Mutations in a nanobody designed against a Mov34/MPN/PAD-1 family protein

The target is a Mov34/MPN/PAD-1 family protein from Actinomycetes.

Target sequence: MTAPRRPQLSLTQQAHNALRAYARASRRCEYGGVLVGYRTQNGLHIEDALLVPDHTAARTHYLRRGRDATTVLAEYLDLQSDPVIGYVGEWHTHPAPAPPSAIDHAAMRLMSSKNKRPVALVVAALELNHRDIQLYAMLSTPGSLPRRLLGRYNDVLIDVASL

Starting nanobody, numbered sequentially along the chain: QVQLQESGGGLVQAGGSLRLSCAASERLSGIRVVGWFRQAPGREREFLAQILWRSGIPYYAESVKDRTTISRDNAKNTVYLEMNNLNADDTGIYFCAASRYYGGLDPENFQYWGQGTQVTVSS

Computed backbone of the complex, before any changes:
Amino acid sequence: MTAPRRPQLSLTQQAHNALRAYARASRRCEYGGVLVGYRTQNGLHIEDALLVPDHTAARTHYLRRGRDATTVLAEYLDLQSDPVIGYVGEWHTHPAPAPPSAIDHAAMRLMSSKNKRPVALVVAALELNHRDIQLYAMLSTPGSLPRRLLGRYNDVLIDVASL
Amino acid sequence: QVQLQESGGGLVQAGGSLRLSCAASERLSGIRVVGWFRQAPGREREFLAQILWRSGIPYYAESVKDRTTISRDNAKNTVYLEMNNLNADDTGIYFCAASRYYGGLDPENFQYWGQGTQVTVSS
């Protein structure tokens, strides 16, 4: 089977619904957290987007090492029986349609330099109707510049598990 | 099937405090997050606070965090909301909600809802 040339990001319906809900809540501040799922030959599959409760104080990128992020991830994984499911990246919201910032790009380069495996940044930006989201994604691969996956939910190759 | 019942509402004087309880009809196994919302007349439901059921880690809406505490008692299958220094803007129906997922914040992320309890703040 021939692999696609561009990296692919898939989300479960739960992950997409969660990201949309977080973005809708973010009118006055940004929220963030960790992504869980597994890596595929051509990209990442995102099983869920977990909220990190102290995100307002740590709206900086690369939250995985924070105390609350570590606790949330450990609780999720303790309840998860599938050993392939693990940390695959981070997410945050933008209260308006805006792509990843220069700060986001810098954070991805830092994540890339510290991780030995591919990780993603997903930005869920609230659209002007305050109900729908625009998803932006970047994939960090060790030893390379982060690769940008631009587009709305429908513009990224999405495999929603219940579909 | 988880059923949630709020209690502790009623009339409160401005400057006073409220303490609400949310009791589950059965064990909250499989529940990851429990939260509190309120709905003022003519307004959408507003997120107040949520708590991770297993660890007890809380998260608060910025607008109320300085005067609000959420807690839980796993043995009693109960979550509590305490809010101090009430004013007229705190009047509304207070709802307890629960989620099977590690998320929250927005009503769409919660699958189980109580009937609500009225809180009225008078001057």
């Amino acid at each position: 089977m021939t692999a696609p040339r561009r990296p692919q990001l898939s989300l479960t319906q739960q992950a997409h619904n969660a990201l949309r809900a977080y973005a809708r809540a973010s009118r006055r501040c940004e929220y963030g957290g960790v992504l869980v799922g597994y890596r595929t030959q051509n990209g990442l599959h995102i099983e869920d987007a977990l909220l990190v409760p102290d995100h307002t104080a740590a709206r900086t990128h690369y939250l995985r090492r924070g105390r609350d992020a570590t606790t949330v991830l450990a609780e999720y994984l303790d309840l998860q029986s599938d050993p392939v499911i693990g940390y695959v990246g981070e997410w945050h919201t933008h209260p308006a349609p805006a792509p990843p910032s220069a700060i986001d790009h810098a954070a991805m380069r830092l994540m890339s330099s510290k991780n030995k495996r591919p990780v993603a940044l997903v930005v869920a930006a609230l659209e002007l109707n305050h109900r729908d989201i625009q998803l932006y994604a970047m994939l960090s691969t060790p030893g390379s510049l982060p690769r940008r996956l631009l587009g709305r939910y429908n513009d990224v190759l999405i495999d929603v598990a219940s579909l | 099937q988880v059923q949630l019942q709020e209690s502790g509402g009623g009339l409160v004087q401005a400057g006073g405090s409220l303490r609400l309880s949310c009791a589950a009809s059965e064990r909250l196994s499989g529940i990851r997050v429990v939260g509190w919302f309120r709905q003022a007349p003519g307004r959408e439901r507003e997120f107040l606070a949520q708590i991770l059921w297993r660890s007890g880690i809380p998260y608060y809406a910025e607008s109320v965090k300085d005067r609000t505490t959420i807690s839980r008692d796993n043995a009693k299958n109960t979550v509590y909301l305490e809010m101090n220094n009430l004013n007229a803007d705190d009047t509304g129906i207070y709802f307890c909600a629960a989620s099977r997922y590690y998320g929250g914040l927005d009503p769409e992320n919660f699958q189980y809802w109580g009937q609500g309890t009225q809180v009225t703040v008078s001057s």

All structures and binding effects described here, however plausible, are computed rather than measured.

The first design mutates the starting nanobody, the initial baseline: R to H at position 54, Y to Q at 101 and G to Y at 104. In CDR2, R54 forms a salt bridge with target D78 and rests on L79; in CDR3, Y101 contacts target Q14 and G104 grazes Y22. Predicted affinity after these mutations is reduced. Q101 keeps its contact and Y104 reaches target L51, but H54 loses the salt bridge and binder Y102 loses its hydrogen bond to target E75, which may outweigh the added packing.

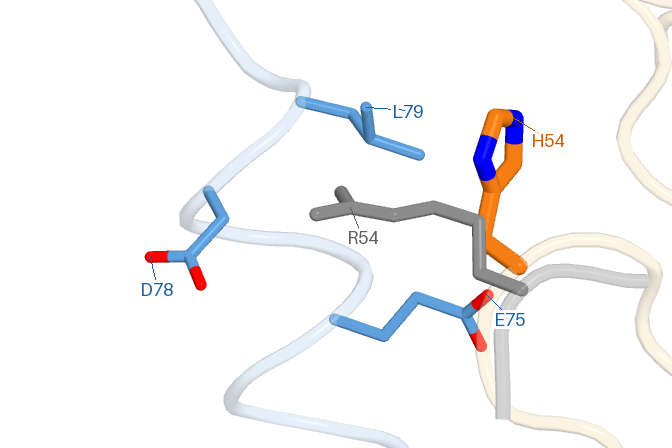
R to H at position 54 near target E75, D78 and L79, with the old side chain gray, the new one orange and target residues blue. Dashes in these pictures mark polar contacts in a single prediction; only those that persist from model to model count as bonds in the text.

The next design changes R to S at position 54, the partner of target D78, and G to Y at 103, which skims target Y22 and L51. These mutations make predicted binding much weaker. S54 hydrogen-bonds to target E75, and Y103 lies against N17, A18, A21 and Y22. The pose shifts and binder Y102 loses its hydrogen bonds, suggesting that the added ring displaces the loop.

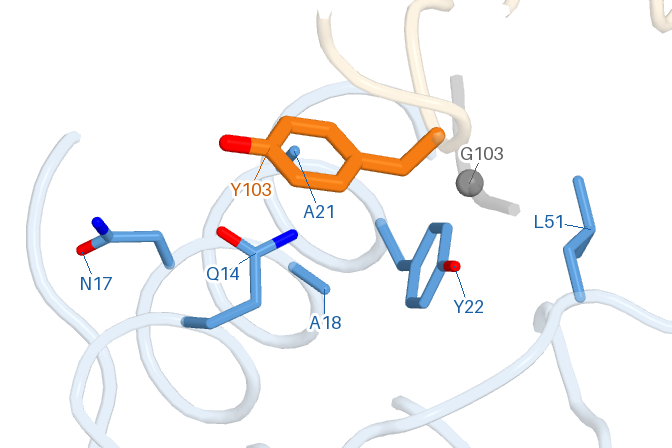
G to Y at position 103 near target N17, A18, A21 and Y22.

Another design changes I to V at position 57, which rests on target P53 and T71, and G to M at 104, beside target Y22. Relative to the baseline, this variant greatly reduces computed binding. V57 keeps those contacts, M104 hardly engages, and binder Y102 disengages from target E75. These modest changes do not readily explain so large a drop.

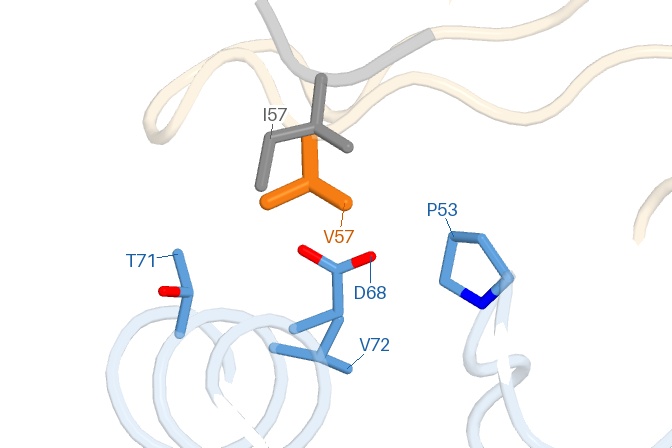
I to V at position 57 near target P53, T71 and V72.

Next come L to R at position 52, L to M at 105 and D to L at 106. L52 brushes target V72 and E75, L105 nestles against target A25, Y31 and L51, and D106 pairs with target R24. The mutations are predicted to make the nanobody a far looser binder. No reliable pose emerges; charge beside a nonpolar surface and the removal of a salt bridge are both plausible causes.

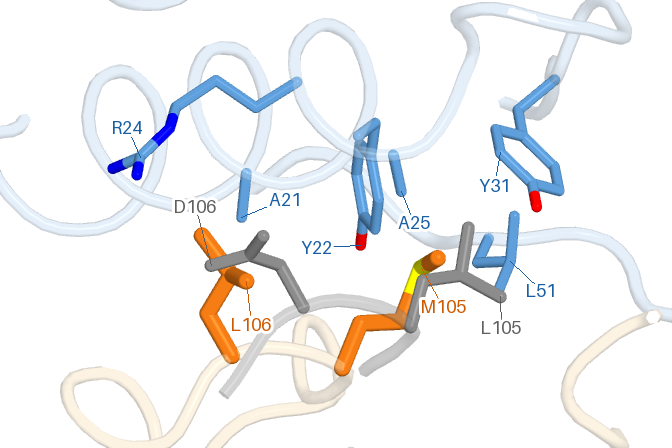
L to M at position 105 and D to L at 106 near target R24, A25, Y31 and L51.

The following design changes R to K at position 54, Y to D at 102 and G to R at 103. R54 pairs with target D78 and G103 skims Y22, while Y102 sits among target L50, V72 and Y76 and hydrogen-bonds to Y22 and E75. Next to the baseline, this variant is expected to bind far worse. Its placement is uncertain, perhaps because aspartate puts a small, charged group into a largely hydrophobic site beside an acid.

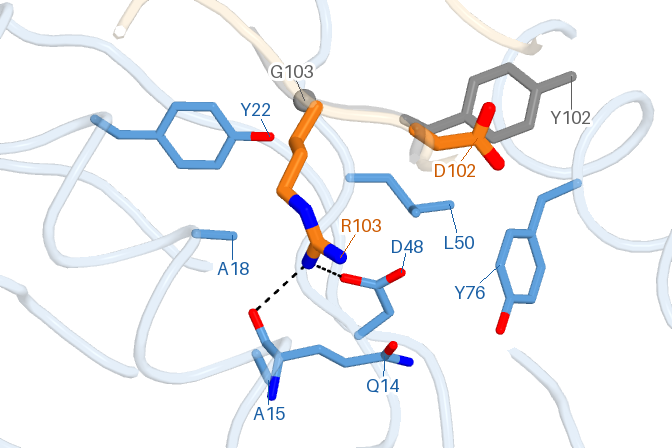
Y to D at position 102 and G to R at 103 near target A18, Y22, L50 and Y76.

A further design changes R to Y at position 32, S to E at 55 and L to R at 105. R32, in CDR1, leans on target L79, S55 hydrogen-bonds to target E75, and L105 covers the patch around target Y31. The computed verdict is sharply reduced binding. No dependable complex results. E55 would replace a hydroxyl with a like charge facing target E75, and R105 would put charge on a nonpolar patch.

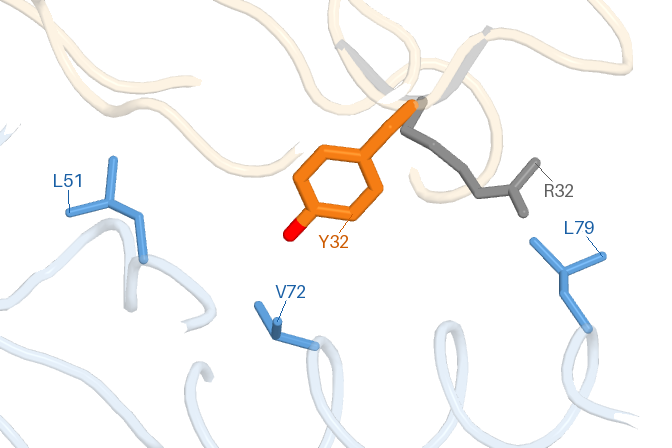
R to Y at position 32, overlaid on the baseline pose, near target L51, V72 and L79.

The next mutations are R to G at position 32, G to F at 104 and N to D at 109, where the old residues meet target L79, Y22 and A21, respectively. Predicted affinity after these changes is greatly reduced. The pose is unresolved, so contacts offer no explanation.

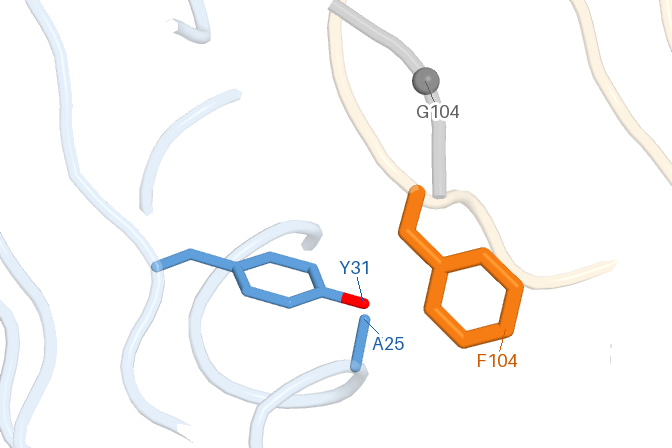
G to F at position 104 near target A25 and Y31.

Another design changes I to V at position 57, Y to T at 101 and Y to F at 102. I57 touches target P53 and T71, Y101 touches Q14, and the Y102 hydroxyl bonds to target E75. These mutations make modelled binding stronger, and all three enter the baseline. V57 and T101 keep their partners. F102 gives up the hydroxyl bond but reaches target L79, while binder L52 and R54 engage target E75 more closely. A snugger CDR2 may help, though no mutation is isolated.

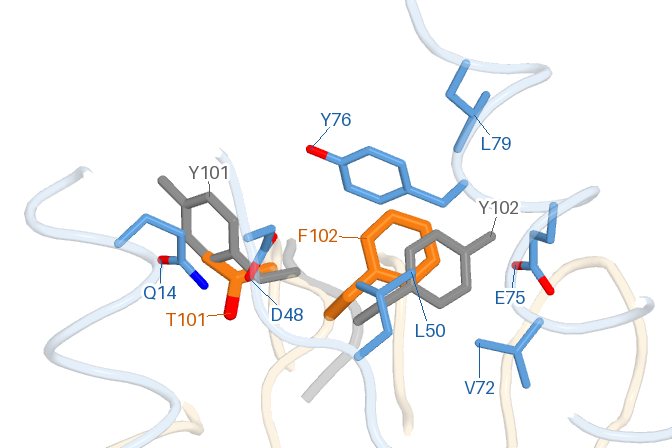
Y to F at position 102 and Y to T at 101 near target Q14, L50, E75, Y76 and L79.

The following design changes F to Y at position 102, whose ring lies among target L50, E75, Y76 and L79, and G to S at 104, which grazes target A21 and Y22. Relative to the new baseline, this variant reduces predicted binding. Y102 regains its bond to target E75 but withdraws from L79, S104 adds little, and binder R54 loses a backbone hydrogen bond. The ring may be less well seated in this combination.

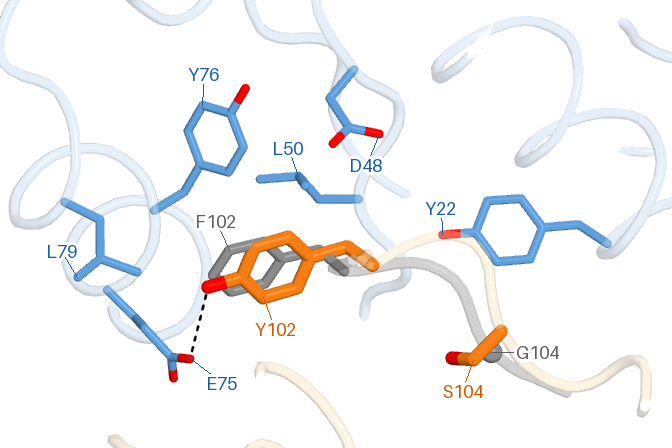
F to Y at position 102 and G to S at 104 near target Y22, L50, E75 and Y76.

Next are T to Y at position 101, F to Y at 102 and N to G at 109. T101 contacts target Q14, F102 fills the site by target Y76, and N109 skims target N17, A18 and A21. The mutations are predicted to give a looser binder. Y101 still contacts target Q14, and Y102 again trades L79 for a bond to E75. CDR2 also loses contacts, which may contribute.

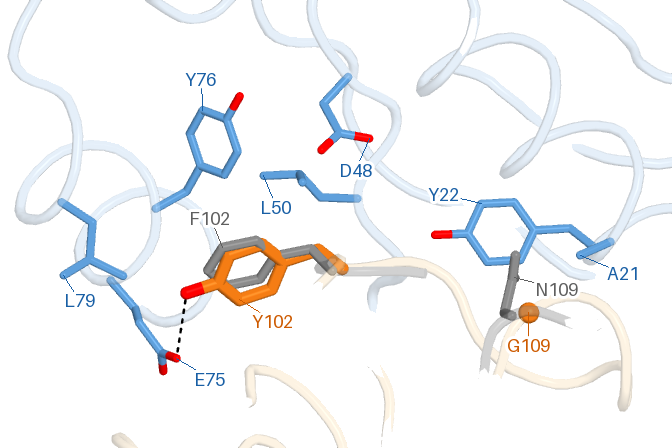
F to Y at position 102 and N to G at 109 near target A21, E75, Y76 and L79.

A further design changes P to F at position 58, T to D at 101 and N to K at 109. P58 brushes target P53, T101 rests on Q14, and N109 lightly touches the helix bearing A21. Next to the baseline, this variant is computed to bind much worse. F58 and K109 remain marginal, D101 has no lasting contact, and binder L52 and R54 lose interactions. Aspartate may prefer solvent to the surface of target Q14.

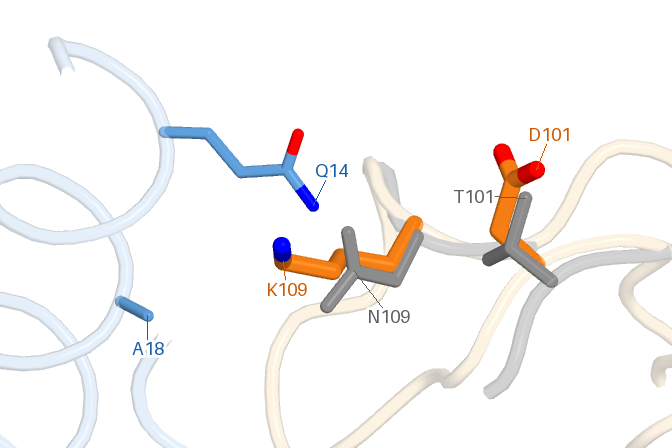
N to K at position 109 and T to D at 101 near target Q14 and A18, with the old binder overlaid on the new pose.

The next design changes R to S at position 54, F to Y at 102 and G to A at 103. R54 engages target E75, D78 and L79, F102 lies against Y76, and G103 grazes Q14 and Y22. The predicted verdict is reduced binding. A103 reaches target A18 and Y102 bonds to E75, though no longer to Y22. S54 is too short for target D78 or L79, a plausible source of the loss.

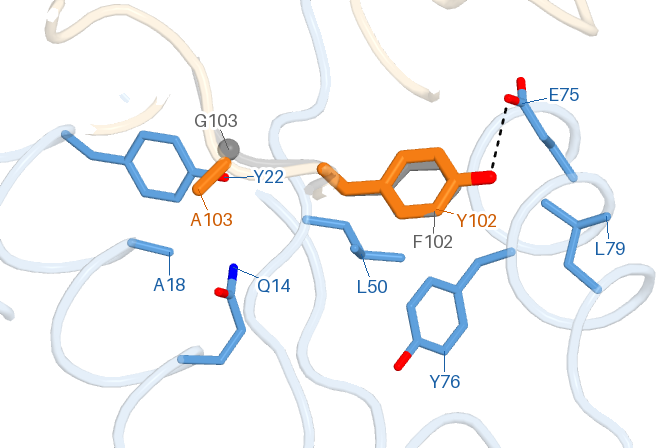
F to Y at position 102 and G to A at 103 near target A18, Y22, E75 and Y76.

Then come S to G at position 55, T to D at 101 and F to N at 102. S55 bonds to target E75, T101 meets Q14, and F102 covers L50 and Y76. Computed affinity after these mutations is greatly reduced. No convincing pose remains, consistent with losing both a hydrogen-bonding hydroxyl and the aromatic anchor.

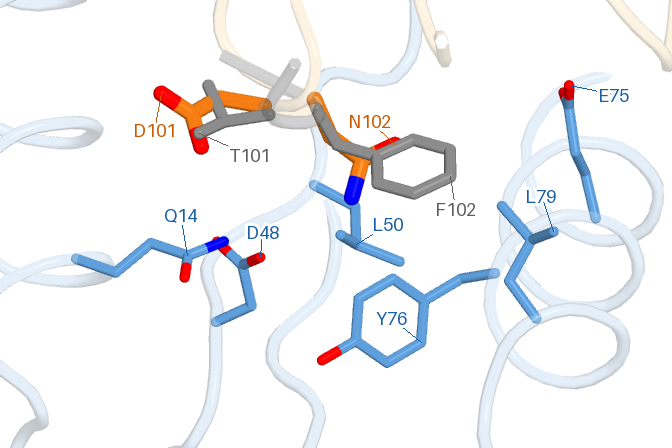
F to N at position 102 and T to D at 101 near target Q14, L50 and Y76.

Another design changes R to I at position 54, P to G at 58 and D to F at 106. R54 and D106 form salt bridges with target D78 and R24, respectively, and P58 skims target P53. These mutations make predicted binding weaker. I54 and F106 still lie against the target, but both salt bridges vanish, as does one between binder E108 and target R20. Nonpolar contact seems a poor substitute for these charge pairs.

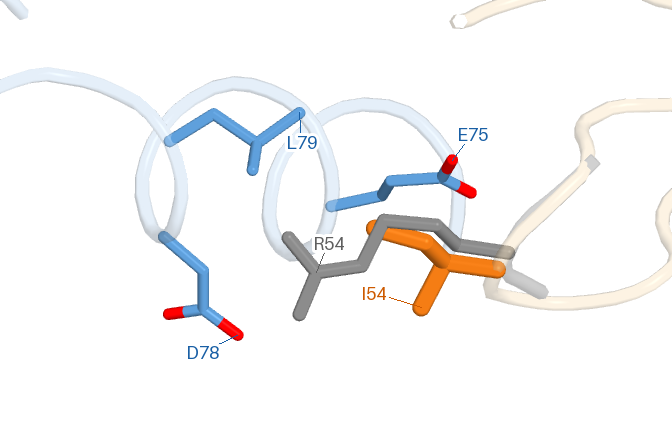
R to I at position 54 near target E75, D78 and L79.

The following design changes F to Y at position 102, in the site lined by target L50, Y76 and L79, and N to T at 109, near target A21. Relative to the baseline, this variant improves predicted binding, and both mutations are carried forward. Y102 bonds to target E75 while keeping L79, and T109 only brushes A21. Because tyrosine also returns in designs that fare worse, its value probably depends on the surrounding residues.

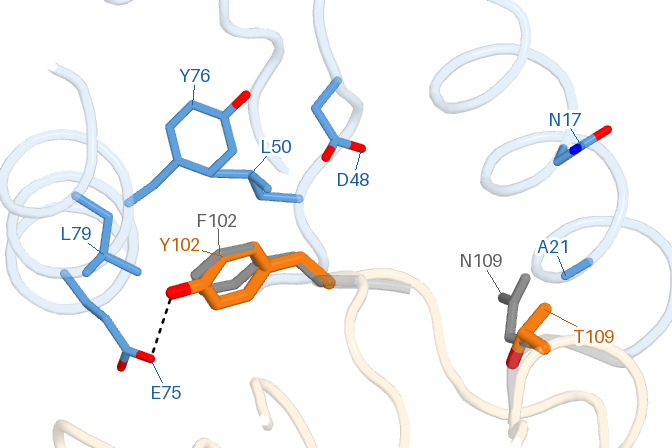
F to Y at position 102 and N to T at 109 near target A21, E75, Y76 and L79.

Next are P to T at position 58, G to A at 103 and G to M at 104. P58 grazes target P53, and the glycines sit lightly along target A18, A21 and Y22. The mutations are predicted to give a tighter binder, and all three join the baseline. T58 stays peripheral, but A103 meets target A18, M104 meets target L51, and binder Y59 gains a hydrogen bond to the L51 backbone. These additions may fill gaps, although A103 and M104 each appear in an earlier, poorer design, so context matters.

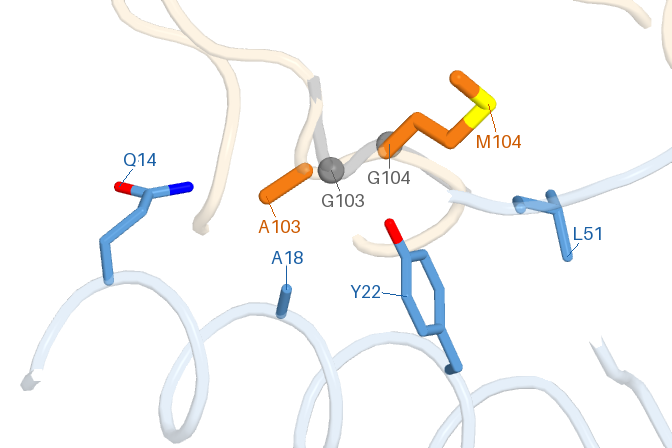
G to A at position 103 and G to M at 104 near target A18, Y22 and L51.

A further design changes L to I at position 52, R to I at 54 and L to I at 105. L52 and R54 lean on target E75, R54 also on L79, and L105 lies among target Y22, A25, Y31 and L51. Next to the baseline, this variant is expected to bind far worse. It has no trustworthy pose; isoleucine branches close to the backbone and may fit these sites poorly despite its hydrophobicity.

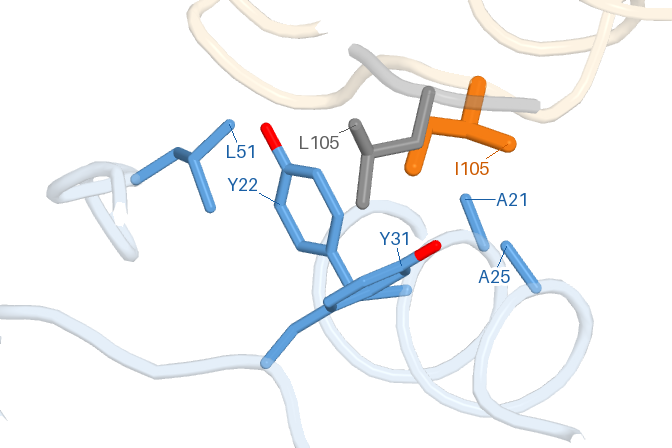
L to I at position 105 near target Y22, A25, Y31 and L51.

The best design therefore carries V57, T58, T101, A103, M104 and T109, with the original Y102 restored. Its interface is modelled with confidence, and it is predicted to bind far better than the starting nanobody.

Final nanobody: QVQLQESGGGLVQAGGSLRLSCAASERLSGIRVVGWFRQAPGREREFLAQILWRSGVTYYAESVKDRTTISRDNAKNTVYLEMNNLNADDTGIYFCAASRTYAMLDPETFQYWGQGTQVTVSS

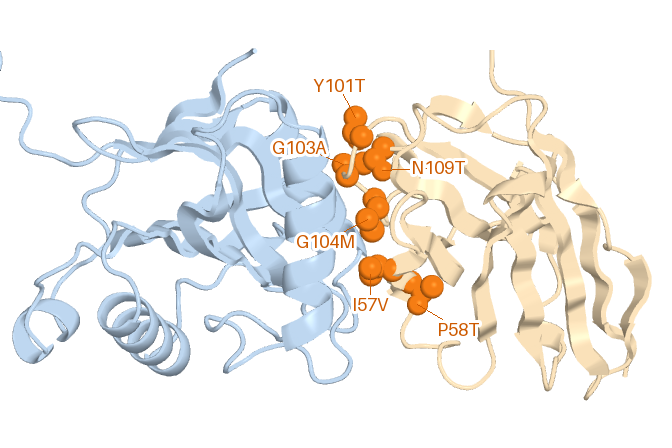
The final complex, with the target pale blue, the binder pale orange and side chains that differ from the start as orange spheres.

Although mutations are only tested in groups, the predictions favor a consistent interface. CDR3 supplies an aromatic ring at 102 against target L50, Y76 and L79, leucine at 105 against target Y22, A25, Y31 and L51, and the acids D106 and E108 facing target R24 and R20. Around these, the best design uses a compact, uncharged residue at 101, alanine at 103 and flexible, nonpolar methionine at 104. In CDR2, the predictions favor keeping L52, R54 and hydrogen-bonding S55 around target E75, with V57 and Y59 against target P53, while R32 in CDR1 covers target L79. They disfavor combinations that put small polar residues at 102, bulky ones at 103 or an acid at 55 or 101, or that replace R54, L105 or D106.